Editing a minibinder against a phage DNA packaging protein

The target was a phage DNA packaging protein from Peptoniphilaceae.

Target sequence: MTLEEVKNYLRVTYDDDDGYLTNLMQVAEDYLVAGVTDYLKKKENDHFKARAEIVKLVIIQNLYDERYMMGQALEMNYIVRSMITQLEYGDVNV

Starting binder sequence: SDEIKEIISYALINLAGIAKDKIKFIKKKGKKDGDEEEADKEIKKVIKKHAKAAKKIIKRLLNN

Here is the predicted structure of the unmutated complex.
């Protein structure tokens, strides 16, 4: 996952938040390390890695949008938790 | 600065939710398997990982 991929996902075209977004990328990784058993080992599998990258993008978007939508963010919390639970315990249907 | 405190609080609420969901699963499995002592050990591991992650997250967001 690169900063450019994150900026494209969020549709951010300016550079002012590059440091903040880089920090959020690290925070999203910390979420998965804490929430997914043996995440670093599981990440060696390409299919798991691809699923984890999608989850991290959602986490980054969730945290980035909190800056602009302070009162609305709690509902997005449950979406992030559900995705992490699926990553830990769920099967990929595709 | 007050914005960053709110963002940190939100990020830690998310992290706490992740830990809570994982603890709920571990407790349910321990009751089903009749091995609540092993479940308790796993819960302690989750709490320790959560505390480590919380410290990292605070540091990452304050250093921006």
């Amino acid at each position: 996952m690169t900063l450019e991929e994150v900026k494209n996902y969020l549709r951010v075209t300016y550079d002012d938040d590059d440091g903040y977004l880089t920090n959020l990328m690290q925070v999203a990784e910390d979420y998965l390390v804490a929430g997914v058993t043996d995440y670093l080992k599981k990440k060696e599998n390409d299919h798991f890695k691809a699923r984890a990258e999608i989850v991290k993008l959602v986490i980054i978007q969730n945290l980035y949008d909190e800056r602009y939508m302070m009162g609305q963010a709690l509902e997005m919390n449950y979406i992030v938790r559900s995705m992490i639970t699926q990553l830990e315990y769920g099967d990929v249907n595709v | 600065s007050d914005e960053i405190k709110e963002i940190i609080s939100y990020a830690l609420i998310n992290l706490a939710g992740i830990a809570k969901d994982k603890i709920k699963f571990i407790k349910k499995k321990g009751k089903k398997d009749g091995d609540e002592e092993e479940a308790d050990k796993e819960i302690k591991k989750v709490i320790k990982k959560h505390a480590k992650a919380a410290k990292k997250i605070i540091k990452r967001l304050l250093n921006n």

All structures and binding effects described here were predicted by computer, and none was measured.

1. The binder received two edits, L to T at position 15 in helix 1 and A to V at position 53 in helix 2. L15 had rested against target Y31, while A53 had only grazed target D30 and A34. The pair was computed to be unfavorable, and the starting design was kept. The variant could not be placed reliably on the target. Smaller, more polar threonine may have covered the tyrosine ring less well.

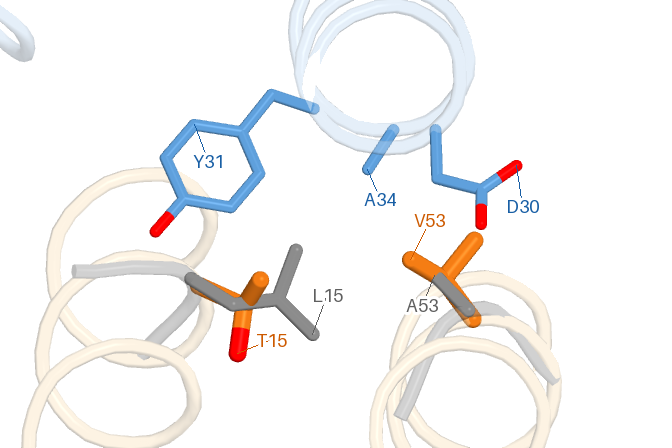
Binder edits A to V at position 53 and L to T at position 15, with old side chains gray, new ones orange, and target D30, Y31 and A34 blue. These views use one predicted model apiece and draw its polar contacts as dashes; the text follows the consensus of the predictions, so the two can differ.

2. This trial combined L to V at position 15 with two helix 2 edits, K to R at position 56 and I to V at position 57. L15 had touched target Y31, K56 target D30, and I57 both of these plus V27. The variant was inferior by the score and was dropped. Its binding geometry was uncertain, but each valine removed a carbon, possibly loosening the packing around target Y31.

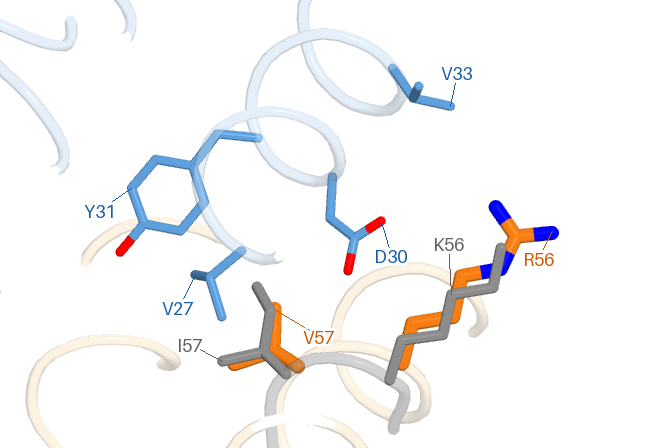
Binder edits I to V at position 57 and K to R at position 56, with target V27, D30 and Y31.

3. The edits were K to A at position 22 in helix 1 and I to R at position 57. K22 had contacted target G35, hydrogen-bonded to T37 and formed a salt bridge with E88. I57 had lain against target V27, D30 and Y31. The combination was predicted to be severely damaging and was discarded. No dependable complex emerged. Losing the lysine's polar bonds or putting a charge into a largely nonpolar contact could each have been costly.

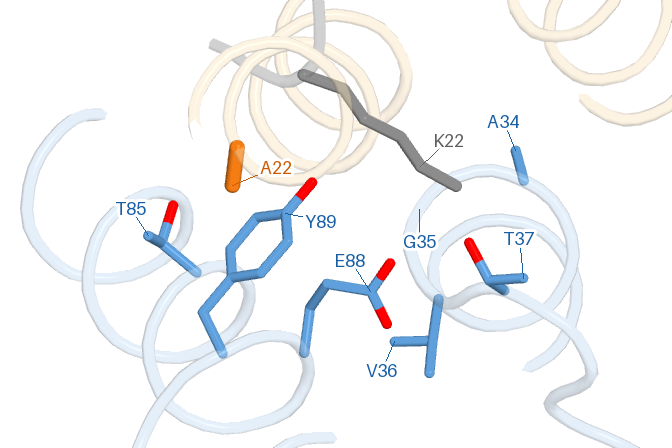
Binder edit K to A at position 22, overlaid on the earlier design's pose, with target G35, T37 and E88.

4. Next came A to L at position 11, L to F at position 15 and K to L at position 56. In helix 1, the backbone of A11 had hydrogen-bonded to target Y31, which L15 also touched, while K56 had met target D30. By the model, this variant was less likely to bind than the starting design, which stayed. Its placement was unresolved, though the larger residues at 11 and 15 may have crowded target Y31.

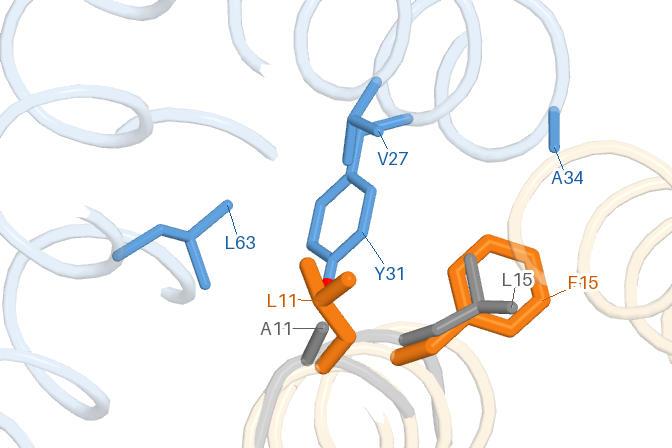
Binder edits A to L at position 11 and L to F at position 15, with target V27, Y31 and L63.

5. Helix 1 took I to M at position 4, N to I at position 14 and L to H at position 15. I4 had brushed target Y20, and L15 had leaned on target Y31. N14 had touched target Y31 and N77 and hydrogen-bonded to N62. The set was computed to be strongly unfavorable and was not kept. Without a trustworthy model of the complex the cause stayed open, with a polar histidine beside target Y31 as one candidate.

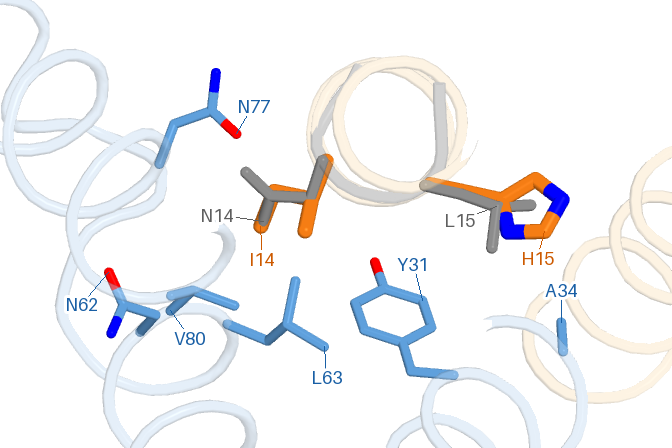
Binder edits N to I at position 14 and L to H at position 15, with target Y31, N62 and N77.

6. E to S at position 3 was paired with Y to I at position 10, both in helix 1. E3 had touched target M70. Y10 had hydrogen-bonded to target N62 and nestled among N62, L63, E66 and A73. The result was inferior by the score, so the starting design remained. No clear binding mode was found. Isoleucine lacks tyrosine's broad ring and hydroxyl, which plausibly contributed.

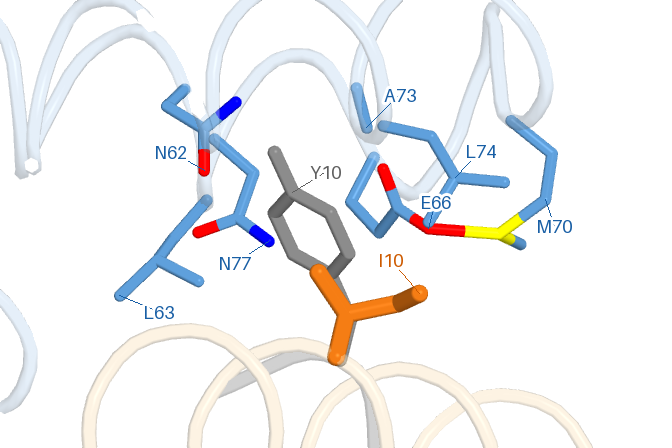
Binder edit Y to I at position 10, with target N62, L63, E66 and A73.

7. Helix 2 received H to F at position 50 and K to L at position 56. H50 had made no lasting target contact, and K56 had rested on target D30. The edits were predicted to be advantageous, and both entered the best design so far. F50 lay against target A34 and G35, L56 still met target D30, and binder E6 lost its packing against target M70. Alanine and glycine offer little side-chain bulk, so the phenyl ring probably found a surface it could cover closely, although its effect was not isolated.

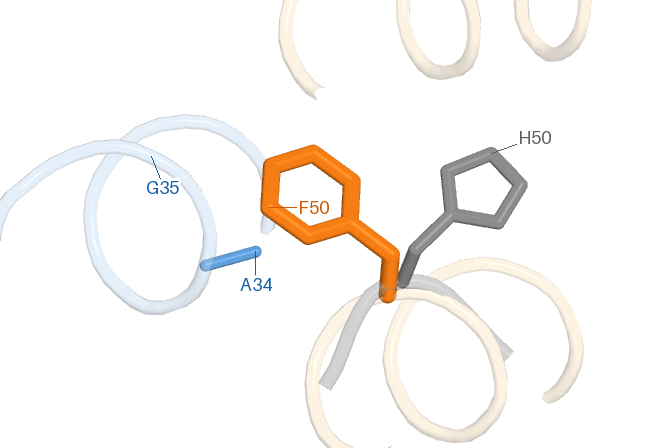
Binder edit H to F at position 50, with target A34 and G35.

8. This trial made Y to D at position 10 and I to D at position 18 in helix 1. Besides its packing, Y10 had hydrogen-bonded to target N62 and the backbone of A73. I18 had touched target Y31 and I84. The variant was far less likely to bind, by the model, and was set aside. It had no reliable placement. Short, charged aspartates likely paid heavily for leaving water, and D10 may also have repelled target E66.

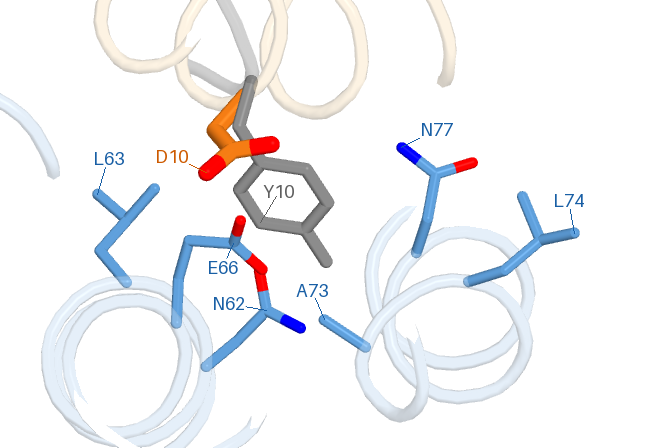
Binder edit Y to D at position 10, overlaid on the earlier design's pose, with target N62, E66 and A73.

9. The helix 1 edits were E to R at position 6 and N to L at position 14. E6 had only skimmed target M70. N14 had contacted target Y31 and N77, with hydrogen bonds to N62 and N77. Computed to be strongly favorable, both edits were carried forward. R6 formed a salt bridge with target E66, hydrogen-bonded to the backbone of E66 and R67, and touched M69. L14 packed against target Y31, N77 and V80. Binder I7 gained contact with target E66, while binder Y10 lost its hydrogen bond to target A73. Better charge matching and added hydrophobic packing may both have helped.

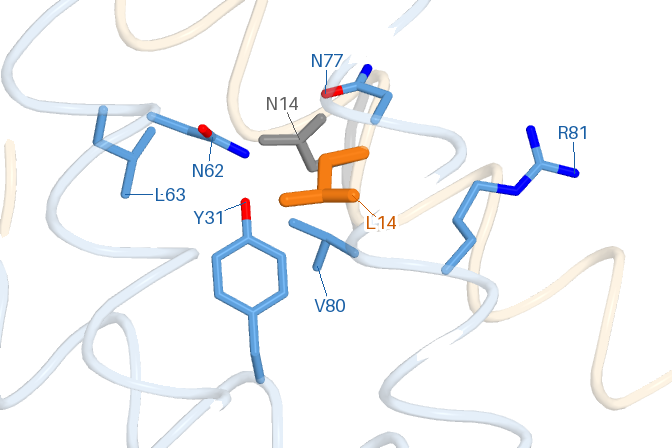
Binder edit N to L at position 14, with target Y31, N77 and V80.

10. I to Y at position 7 came with A to M at position 11, also in helix 1. I7 had lain against target E66 and R67, and the backbone of A11 had hydrogen-bonded to target Y31. By the score the variant was far inferior, and it was dropped. The complex could not be modelled with confidence. As in trial 4, added bulk at position 11 may have held the helix away from the target, though the new tyrosine could also have clashed.

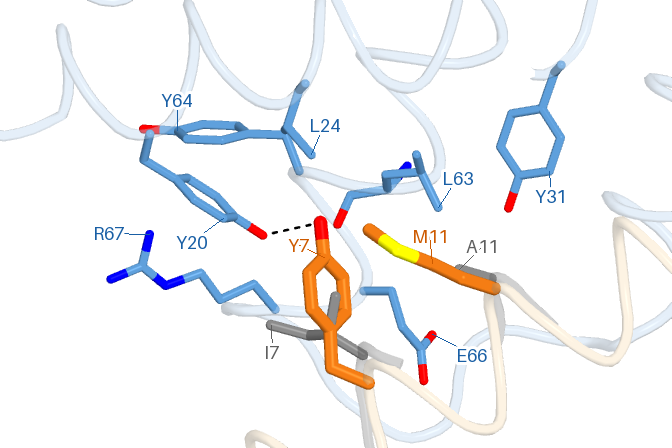
Binder edits I to Y at position 7 and A to M at position 11, with target Y31, L63, E66 and R67.

11. Helix 1 was given L to Y at position 14 and K to N at position 20. L14 had sat against target Y31, N77 and V80, whereas K20 had scarcely reached target R81. The pair was predicted to be highly damaging and was not retained. Y14 touched target Y31, N62 and N77 and hydrogen-bonded to N62, but no longer packed against V80. Binder N20 stayed peripheral, and binder I7 lost target E66. The new hydrogen bond apparently did not make up for leucine's fit.

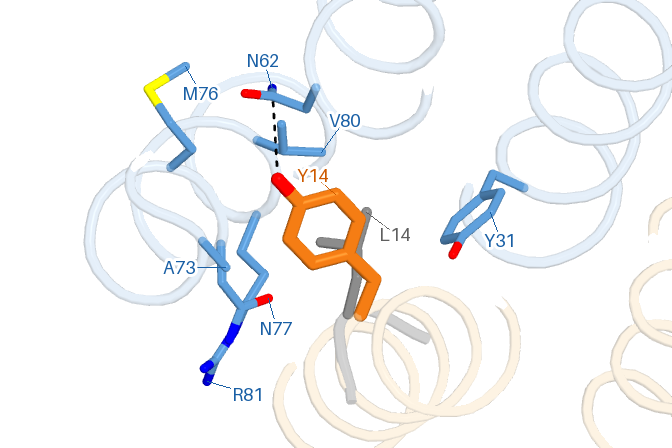
Binder edit L to Y at position 14, with target Y31, N62, N77 and V80.

12. The edits were I to L at position 7 and I to K at position 13 in helix 1, and K to A at position 49 in helix 2. I7 had contacted target E66 and R67, and I13 had grazed target N77. K49 had touched target A34 and hydrogen-bonded to the backbone of V33. The variant was more likely to bind, by the model, and became the best design so far. L7 kept the earlier contacts and added target Y20 and L63, while K13 and A49 made only faint contact. Leucine's different branching may have let it reach more nonpolar surface, but the three edits were not separated.

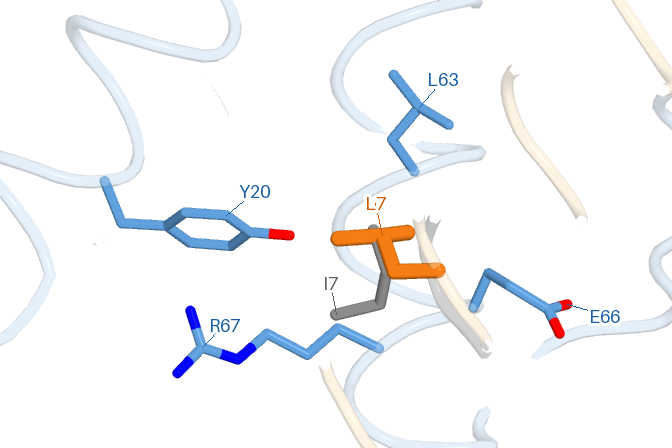
Binder edit I to L at position 7, with target Y20, L63, E66 and R67.

13. Y to E at position 10 was combined with K to Q at position 22. Y10 had packed among target N62, L63, E66 and A73, again hydrogen-bonding to both N62 and A73. K22 had made polar bonds to target G35, T37 and E88. The edits were computed to be unfavorable and were discarded. E10 sat against the like-charged target E66, and Q22 held only target G35. Repulsion, lost ring packing and the missing salt bridge were all plausible costs.

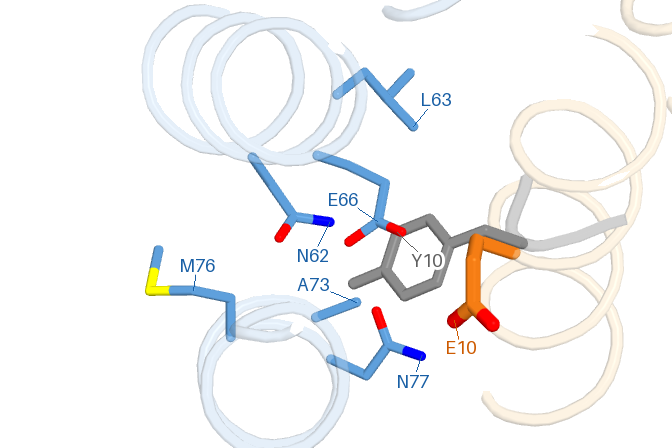
Binder edit Y to E at position 10, with target N62, L63, E66 and A73.

14. This trial introduced G to Y at position 17 in helix 1 and R to Y at position 60 in helix 2. Through their backbones, G17 had hydrogen-bonded to target R81 and R60 to target N23. R60 had also stretched across target Q26, V27 and D30, hydrogen-bonding to Q26 and forming a salt bridge with D30. The score rated the variant inferior, and it was not kept. Y17 rested on target R81. Y60 kept the backbone bond and touched target N23, Q26 and V27. Binder I57 lost target D30, while binder K22 gained contacts with target A34 and G35. Losing arginine's side-chain bonds may have outweighed the gains.

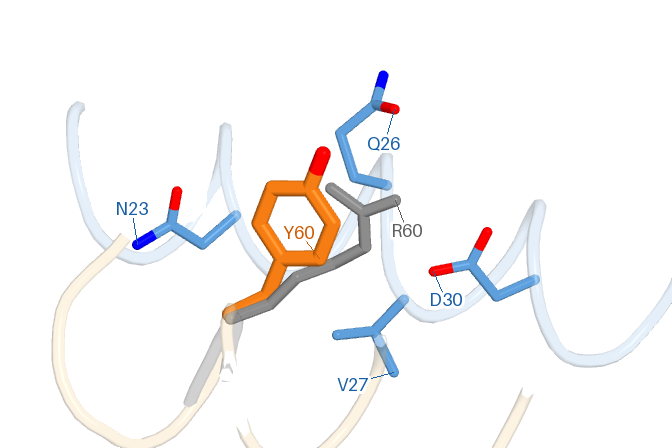
Binder edit R to Y at position 60, with target N23, Q26, V27 and D30.

15. R to K at position 6 accompanied two reversions, A to K at position 49 and F to H at position 50. R6 had hydrogen-bonded to the backbone of target E66 and R67 and touched M69. A49 had brushed target A34, and F50 had covered target A34 and G35. The model made this variant much less likely to bind, and it was dropped. K6 touched only target M70, H50 had no stable partner, and binder E3 lost its packing against target R67. K49 regained its bond to target V33, which seemingly could not offset losing arginine's multiple hydrogen-bond donors and the phenyl ring.

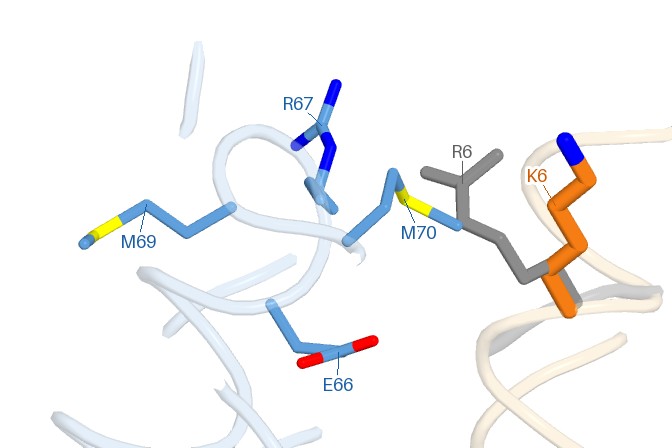
Binder edit R to K at position 6, with target E66, R67, M69 and M70.

16. The edits were Y to Q at position 10 and K to R at position 22. Y10 had engaged target N62, L63, E66 and A73, and K22 had bonded to target G35, T37 and E88. Together they were predicted to be damaging, and neither was carried forward. R22 preserved those bonds and added target Y89. Q10 touched only target E66, and binder R6 lost its bond to target R67. Since glutamine is neutral, the result suggested that losing tyrosine mattered even without charge repulsion.

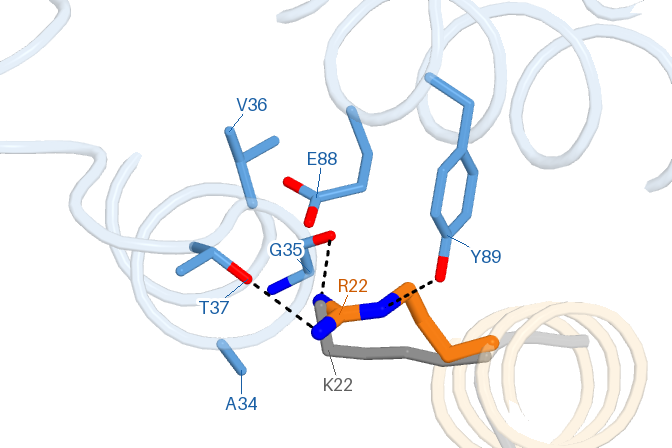
Binder edit K to R at position 22, with target G35, T37, E88 and Y89.

17. R to A at position 6 was made with L to I at position 14. R6 had reached target E66, R67 and M69, and L14 had met target Y31, N77 and V80. The pair was computed to be very unfavorable and was rejected. A6 made no persistent contact, and I14 retained only target Y31. Alanine was presumably too short, and isoleucine, which branches nearer the backbone, may have fitted less well than leucine.

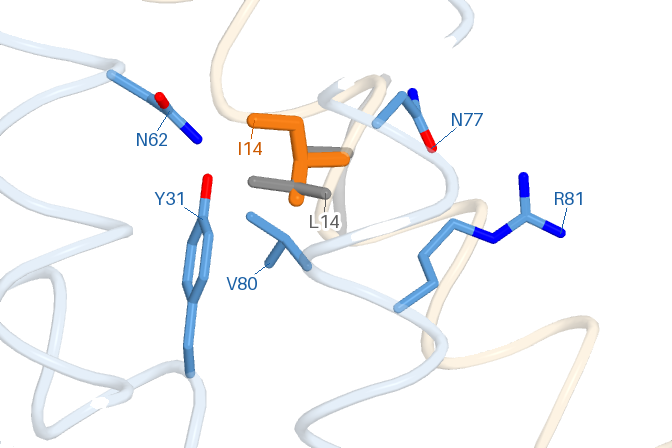
Binder edit L to I at position 14, with target Y31, N77 and V80.

The overall best design came from trial 12 and was far superior to the start by the score, with a confidently predicted interface. Its new residues were R6, L7, K13, L14, A49, F50 and L56.

Final binder sequence: SDEIKRLISYALKLLAGIAKDKIKFIKKKGKKDGDEEEADKEIKKVIKAFAKAAKLIIKRLLNN

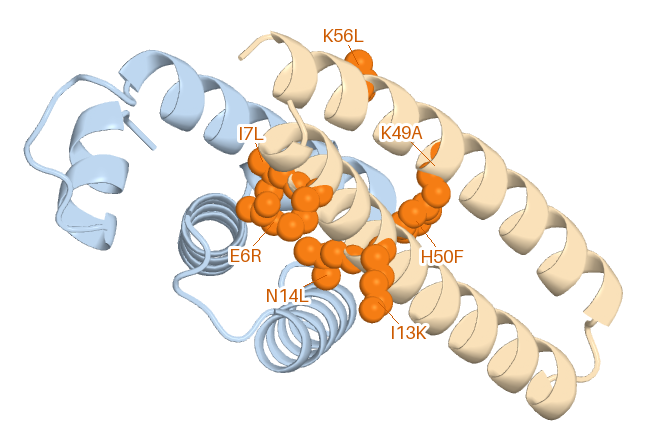
The whole final complex, with the target pale blue, the binder pale orange and side chains that differ from the start as orange spheres.

The predictions favored a binder whose helix 1 presented a largely hydrophobic face: L7 against target Y20 and L63, Y10 packing and hydrogen-bonding at target N62 and A73, and L14, L15 and I18 around target Y31, V80 and I84. Helix 2 added F50 over target A34 and G35, with L56, I57 and L61 near target V27 and D30. Around this core, the preferred design used long, positive side chains: R6 for the backbone of target E66 and R67, K22 for target T37 and E88, and R60 for target Q26 and D30.

The predictions disfavored variants that enlarged binder A11, replaced Y10 or L15, swapped L14 for tyrosine or isoleucine, put charges at positions 10, 18 or 57, or removed the polar bonds at positions 6, 22 or 60. Because every trial combined edits, each of these single-position preferences remained an inference.